Substitutions in a nanobody against a HEPN domain-containing protein

The target was a HEPN domain-containing protein from Pasteurellaceae, or possibly one domain of it: MRKLKTKVSKKRPSLFEEERLPDWEQLVKAIKQTEFYLSFAKDYIHNGHLKGATDALKSIKRATTAGLKITGVK

The starting nanobody, numbered sequentially rather than by an antibody scheme, was: QVQLVESGGGLVQVGGSLRLSCVVSGSGVSLDNIGWYRQAPGKRREMVADIFGGSNIYYAGSVKGRFTISRDNAKKTSYLQMNNVKPEDTGVYYCRLGHGEIYWGQGTQVTVSS

Structure prediction before any mutation:
């Protein structure tokens, strides 16, 4: 009796499904983005550049808002 | 992996012009957060010009109207056009890239002489 090899059909399912990050990885991404923009905000403050610091803080707000949405907190 | 190389520094006379270049190497690099900083002897490093988020451009007050930052994404290169230079523009000029992490070049010396 010939041995049947099991193939994955197939179906490379992860390649054909929509790609999404797990919820915890999306939180880590939000934290890393916050860290990144915080370094810019610190430099702009050190150099007395109020508009640049403000724009970096806006980027932080977007990153933290996205992270909180994943957890269901507004 | 990501490397930044500045060039174009040198001696320039007061009132003259100089163009600095920063070539960025590395796969998949974005220049959306690239800028120029300088450090004179005995002073803290200061921001000169910065591109933030791809479209926001900031200048130090001391260089506004005289210096222009630009980039060529196809060449992965940022430029600092320095016009009407003054003695206080003397220092080492560094490019800074934000792409996941913060990267710095080795710097290029600019010396303004009378």
């Amino acid at each position: 009796m010939r041995k049947l090899k099991t193939k994955v059909s197939k179906k490379r399912p992860s390649l054909f499904e929509e790609e999404r990050l797990p919820d915890w990885e999306q939180l880590v991404k939000a934290i890393k983005q916050t860290e990144f923009y915080l370094s810019f905000a610190k430099d702009y403050i050190h150099n007395g550049h109020l508009k640049g610091a403000t724009d970096a803080l806006k980027s932080i707000k977007r990153a933290t808002t996205a992270g909180l949405k994943i957890t269901g907190v507004k | 992996q990501v490397q930044l190389v500045e060039s174009g520094g040198g001696l320039v006379q007061v009132g003259g012009s100089l163009r600095l270049s920063c070539v960025v190497s590395g796969s998949g690099v974005s220049l959306d957060n690239i800028g120029w900083y300088r450090q004179a002897p005995g002073k803290r490093r200061e921001m000169v010009a910065d591109i933030f988020g791809g479209s926001n451009i900031y200048y130090a007050g001391s260089v506004k109207g005289r210096f222009t930052i630009s980039r060529d994404n196809a060449k992965k290169t940022s430029y600092l056009q320095m016009n009407n230079v003054k003695p206080e523009d003397t220092g080492v000029y560094y490019c800074r890239l934000g792409h996941g992490e913060i990267y710095w070049g080795q710097g290029t010396q600019v010396t303004v002489s009378s």

All structures and binding effects described here were predicted, not measured, and may be mistaken.

The first trial made G53->N + I102->M, in the binder's CDR2 and CDR3. The starting design could not be placed reliably on the target, so neither old residue had assignable contacts. The variant outperformed it in silico and became the parent. In the pose that emerged, N53 lay against target Y37 and hydrogen-bonded to it and to target S59, while M102 packed against target F36 and F40. A flexible, nonpolar methionine suits a pair of aromatic rings, although this trial alone could not divide the credit.

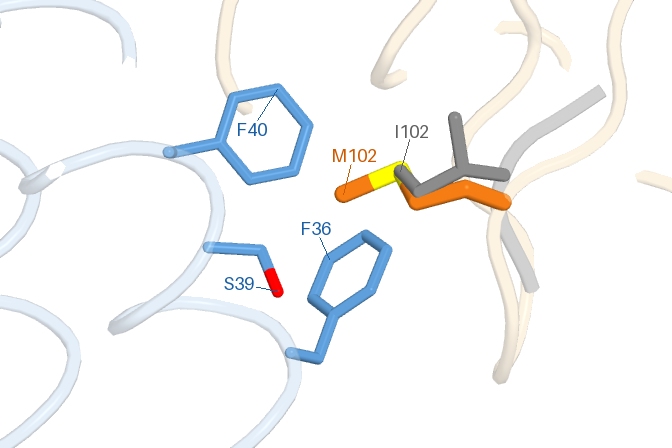
I102->M is shown with the old side chain in gray, the new one in orange, and target F36, S39 and F40 in blue. Only one of the repeated predictions is pictured each time, with dashes for its possible hydrogen bonds; some don't hold up in repeat predictions, and the text doesn't count them.

Next came D50->T + Y58->D, both in CDR2. D50 had hydrogen-bonded to target Y44, and Y58 had rested against target Y44, H49, K51 and G52 while hydrogen-bonding to D55. In silico, the pair underperformed the parent by a wide margin, and no dependable binding mode remained. An aspartate at 58 probably sacrificed the ring's packing and brought negative charge near target D55, though the threonine may also have contributed.

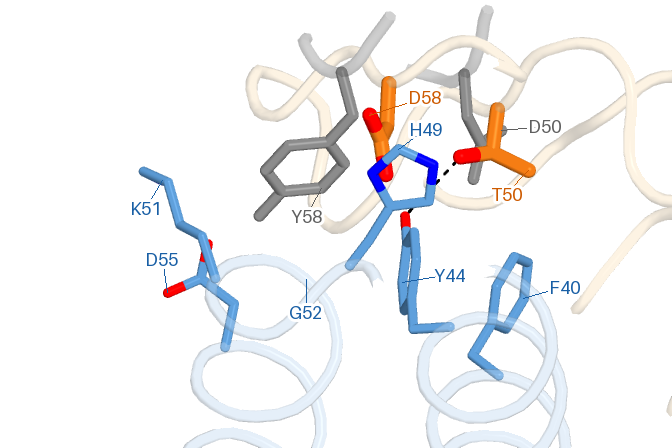
D50->T + Y58->D is shown with target Y44, H49, K51, G52 and D55.

The third trial combined N56->D + Y58->R. N56 had only grazed target D55, whereas Y58 had hydrogen-bonded to it and covered the patch around target Y44 and H49. This variant greatly underperformed in silico and could not be placed with confidence. Arginine might have paired with target D55, but was probably a poor replacement for the ring, and the new aspartate could have been repelled by that same acid.

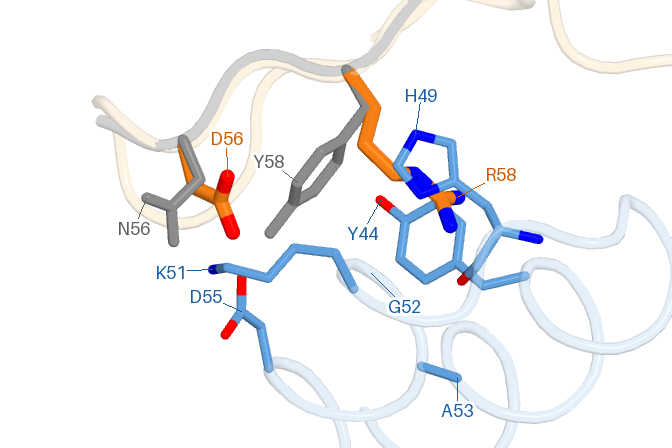
N56->D + Y58->R is laid onto the parent's pose beside target Y44, H49, K51 and D55.

In D32->N + M102->I, the CDR1 aspartate had made no consistent contact, while the methionine had touched target F36 and F40. The result underperformed the parent in silico. N32 found no steady partner either, and I102 kept target F36 but lost F40. Binder R96 gained a hydrogen bond to target S39 and a salt bridge to D43, which evidently did not compensate. Isoleucine's shorter reach was a likely cause, although an effect at position 32 could not be excluded.

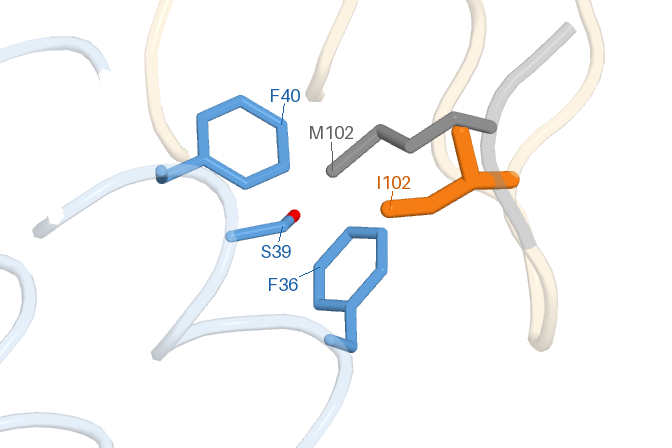
M102->I is shown against target F36, S39 and F40.

The fifth trial was D50->Q alone, replacing the residue that hydrogen-bonded to target Y44. It underperformed heavily in silico, leaving no well-defined complex. Glutamine can also form hydrogen bonds, so polarity alone seemed insufficient. The position probably needed aspartate's short length, its charge, or both.

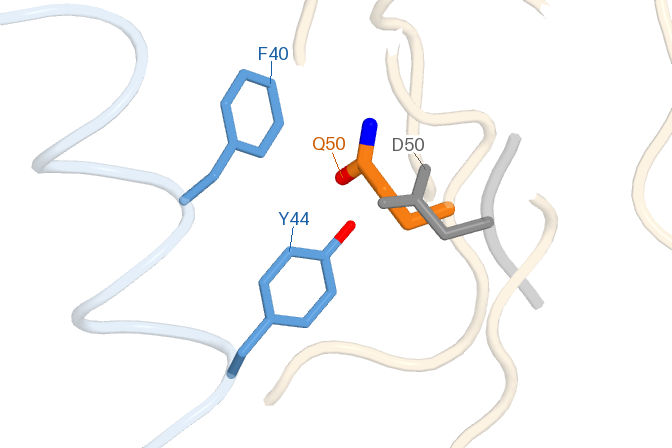
D50->Q is shown near target F40 and Y44.

Y59->K + G98->L changed two residues at the edge of contact, with Y59 brushing target H49 and G98 brushing target F36. This design outperformed the parent in silico, and both substitutions were carried forward. L98 packed against target F36, Y37 and F40, and K59 made a backbone hydrogen bond to target H49. Elsewhere, binder M47 met target D43 and binder E101 formed a salt bridge with target K32. Binder N33 gave up its packing on target F36 and F40, and N53 its hydrogen bond to target Y37. Filling the space beside three aromatic rings with leucine was a plausible source of the gain, but it was not separated from the lysine.

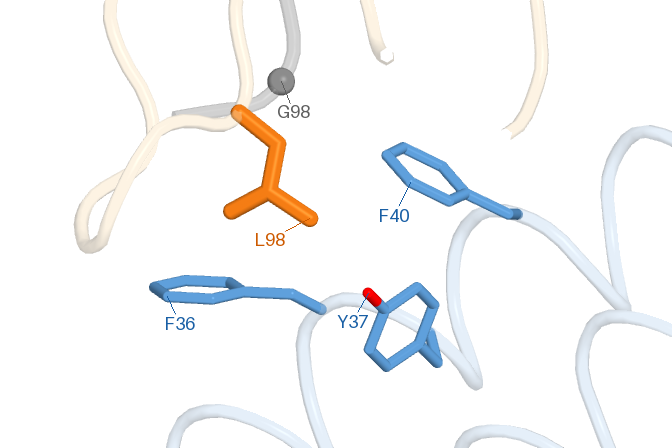
G98->L is shown with target F36, Y37 and F40.

The seventh trial applied M102->I by itself to the new parent, where methionine still lay against target F36 and F40. The variant underperformed sharply in silico and had no reliable pose. This isolated the value of M102, suggesting that its long, unbranched chain fitted the two rings better than a beta-branched one. The contacts did not explain why isoleucine had been compatible with a defined pose in the fourth trial.

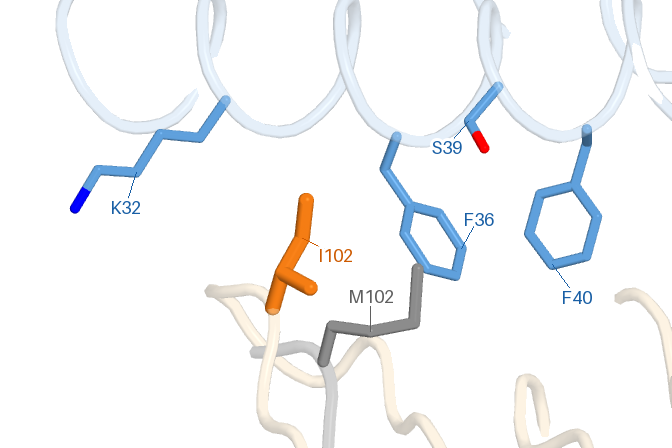
M102->I is shown beside target K32, F36, S39 and F40.

K59->Y + L98->A followed, altering the residue with a backbone hydrogen bond to target H49 and the one that touched target F36, Y37 and F40. In silico it underperformed the parent substantially. Y59 preserved the backbone bond, but A98 reached only target F36 and F40. Binder M102 also lost target F40, and M47 lost target D43. New contacts from binder N33 to target F40, binder Y37 to target D43 and binder N53 to target Y37 did not make up the difference. With the bond at 59 intact, the lost bulk at 98 seemed the likelier cause.

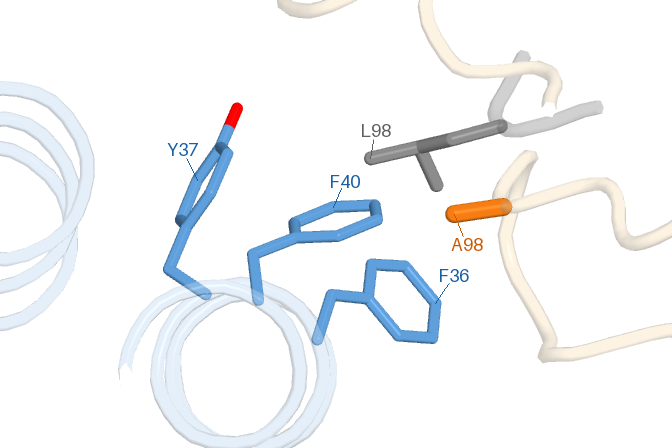
L98->A is shown facing target F36, Y37 and F40.

The ninth trial, D50->Y, replaced an aspartate that now both packed against target Y44 and hydrogen-bonded to it. Tyrosine underperformed by a large margin in silico, and the binder's placement became uncertain. The ring was probably too large for the site and, like glutamine, lacked the compact carboxylate that could accept a bond from the target's hydroxyl.

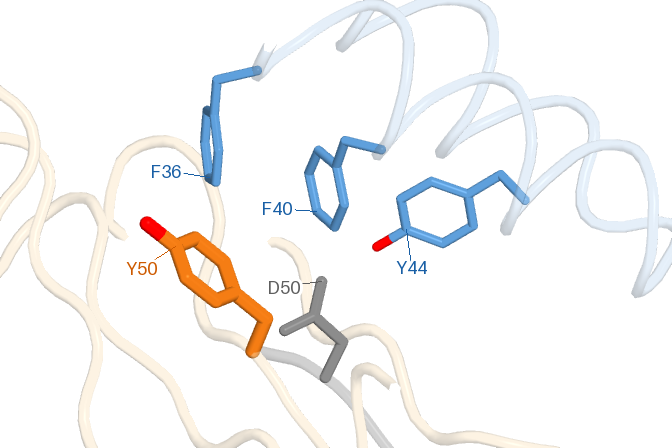
D50->Y is shown with target F36, F40 and Y44.

Then came N56->P + G100->H. N56 had lightly touched target K51 and D55, and G100 had made a backbone hydrogen bond to target Q33. The combination strongly underperformed in silico, with no convincing pose. Either substitution could have distorted its loop, since proline restricts the backbone and glycine permits conformations and close approaches that histidine does not.

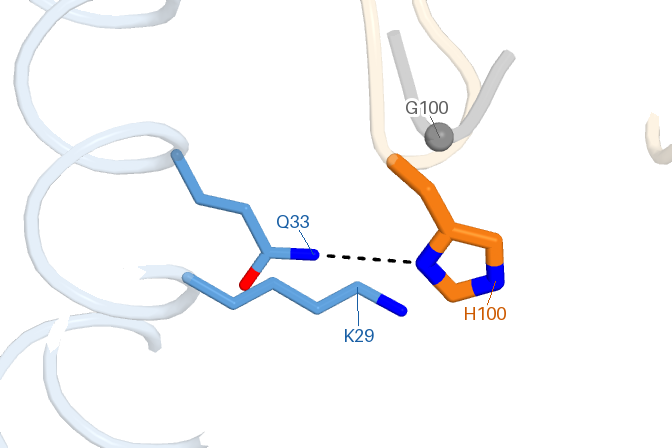
G100->H is shown near target K29 and Q33.

The eleventh trial was F52->L + G100->T. Binder F52 had sat among target Y37, F40, Y44, D55 and A56, while G100 had supplied the backbone bond to target Q33. This design underperformed the parent severely in silico, and its contacts could not be assigned. A smaller side chain at 52 and a branched residue in place of glycine were both plausible liabilities.

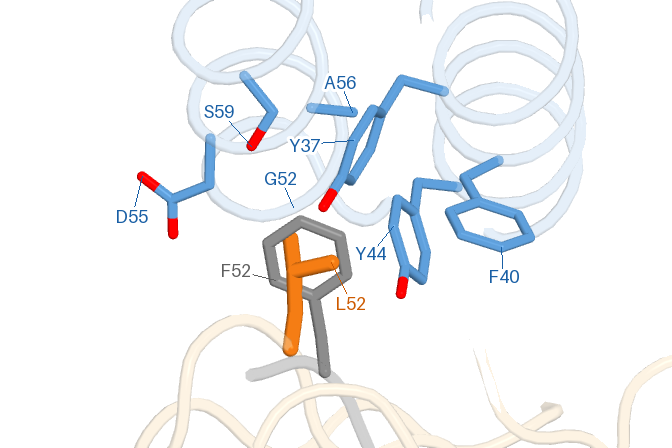
F52->L is shown among target Y37, F40, Y44, D55 and A56.

N33->H changed a CDR1 residue that by then made only glancing contact with target F40. Histidine outperformed asparagine in silico, and this design became the parent. H33 packed against target Y37 and F40 and hydrogen-bonded to that tyrosine. As the only substitution, it could be credited with the gain, probably because imidazole offered both a flat surface for the rings and a polar nitrogen for the hydroxyl.

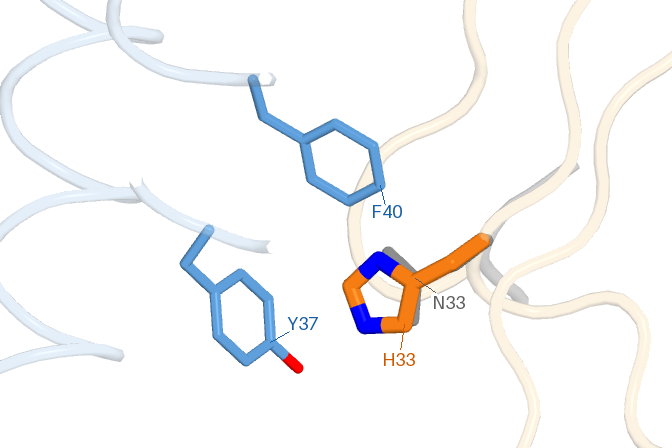
N33->H is shown beside target Y37 and F40.

The thirteenth trial made F52->L alone, removing the ring that touched target Y37, F40, Y44, D55 and A56. In silico, leucine greatly underperformed the parent's phenylalanine. The complex remained defined, with L52 contacting target Y37, F40 and D55 but no longer Y44 or A56, and binder Y58 picking up target K51. Hydrophobicity alone was apparently not enough, as leucine could not span the same surface.

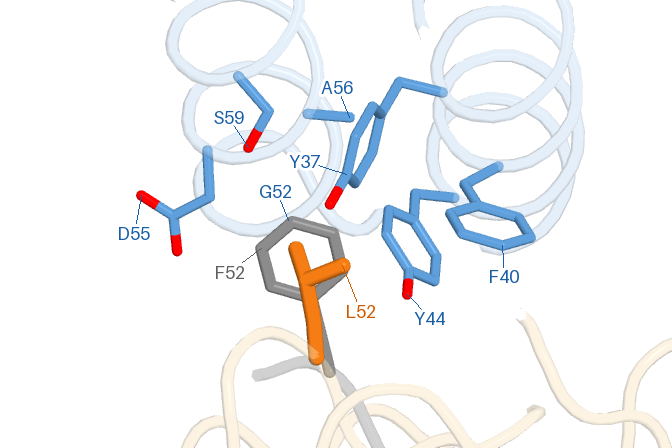
F52->L is shown with target Y37, F40, Y44, D55 and A56 around it.

F52->Q + M102->F replaced the same widely contacting ring together with the methionine on target F36 and F40. The pair underperformed markedly in silico and yielded no trustworthy pose. Glutamine put a polar amide into largely aromatic surroundings, which was probably costly. A rigid ring at 102 may also have fitted poorly, but it was not tested alone.

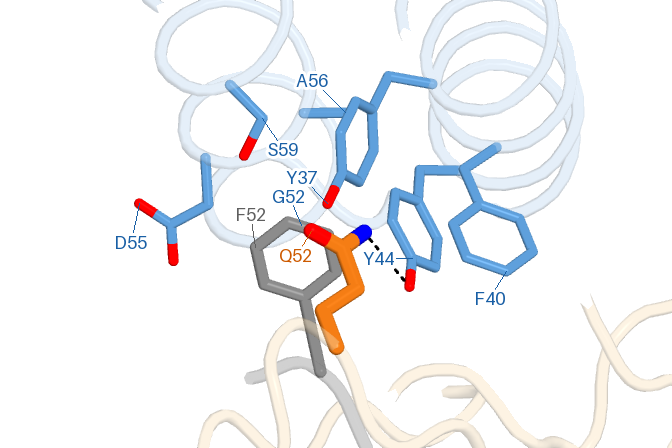
F52->Q is shown amid target Y37, F40, Y44, D55 and A56.

In the fifteenth trial, L98->Q exchanged the leucine lying against target F36, Y37 and F40 for a polar residue of similar size. It underperformed the parent by a long way in silico, and the binder no longer settled into a clear position. Burying an amide against those rings likely cost hydrogen bonds to water with little in return.

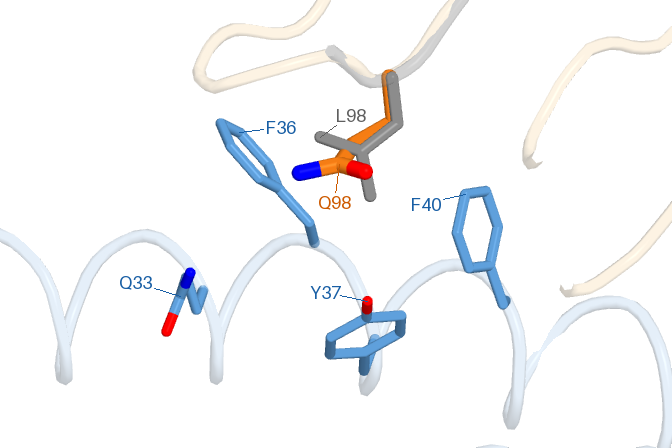
L98->Q is shown next to target Q33, F36, Y37 and F40.

F52->W + L98->I changed two residues that shared target Y37 and F40, with F52 extending to target Y44, D55 and A56, and L98 to target F36. The variant underperformed heavily in silico, without a credible pose. Both replacements were hydrophobic, so shape was the likely problem, whether tryptophan's extra bulk, isoleucine's branch near the backbone, or both.

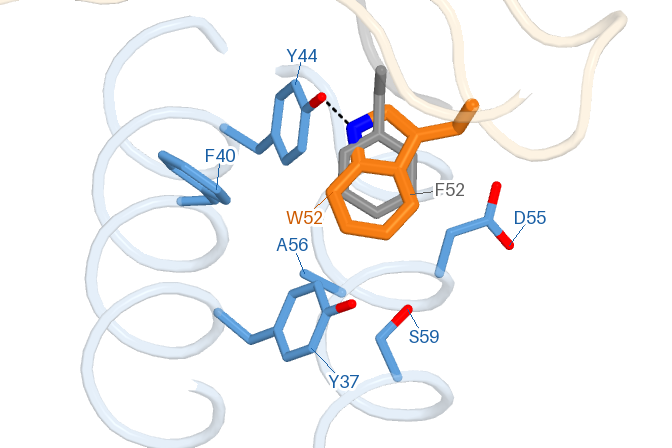
F52->W is shown with target Y37, F40, Y44, D55 and A56.

The seventeenth trial made Y58->E + K59->T. Y58 had packed against target Y44, H49 and G52 and hydrogen-bonded to D55, while K59 had its backbone bond to target H49. In silico, this pair severely underperformed the parent, and no reliable complex emerged. Glutamate probably lost the ring's packing and may have repelled target D55. Every replacement of Y58 had fared poorly whatever its charge, though always alongside a second substitution.

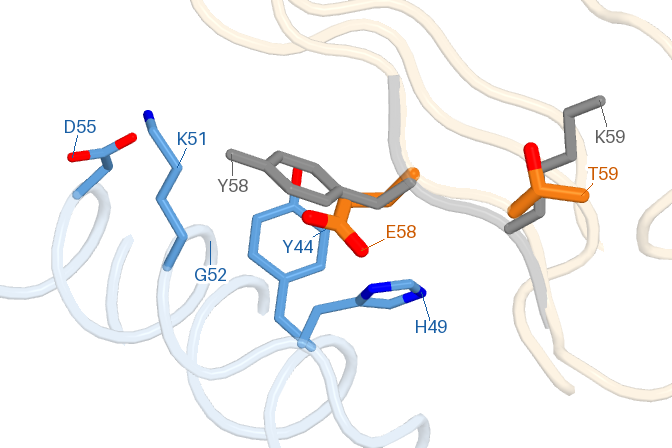
Y58->E + K59->T is laid onto the parent's pose near target Y44, H49, G52 and D55.

The best design overall came from the twelfth trial and carried N33->H + G53->N + Y59->K + G98->L + I102->M. It far outperformed the starting nanobody in silico, although its interface was predicted with only moderate confidence. Its sequence was: QVQLVESGGGLVQVGGSLRLSCVVSGSGVSLDHIGWYRQAPGKRREMVADIFNGSNIYKAGSVKGRFTISRDNAKKTSYLQMNNVKPEDTGVYYCRLLHGEMYWGQGTQVTVSS

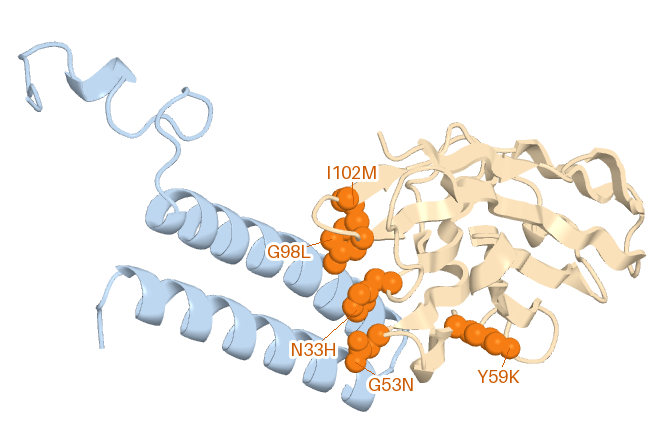
The whole final complex is shown with the target in pale blue, the binder in pale orange, and the side chains that differ from the start as orange spheres.

The predictions favored a binder that closely covered the target's helical aromatic residues, F36, Y37, F40 and Y44. On the binder, that meant histidine at 33 to pack and hydrogen-bond, phenylalanine at 52 to span the patch, leucine at 98 and flexible methionine at 102, with a short aspartate at 50 bonding to target Y44. Single substitutions supported each of these preferences, whereas the case for tyrosine at 58 rested on its contacts and on paired changes.

Around that core, the modelled interface used backbone hydrogen bonds from binder K59 to target H49 and binder G100 to target Q33, plus a salt bridge from binder E101 to target K32. In the framework, binder Y37 hydrogen-bonded to target D43 and binder M47 lay against target D43, Y44 and N47, though these two positions and 101 were never varied. The predictions disfavored longer or bulkier residues at 50, losing the ring at 52, a polar residue at 98 and isoleucine at 102. Less directly, they argued against shrinking 98, charging 58 or replacing the glycine at 100. Even swaps between hydrophobic residues were costly, so the fit of each side chain appeared to matter along with its chemistry.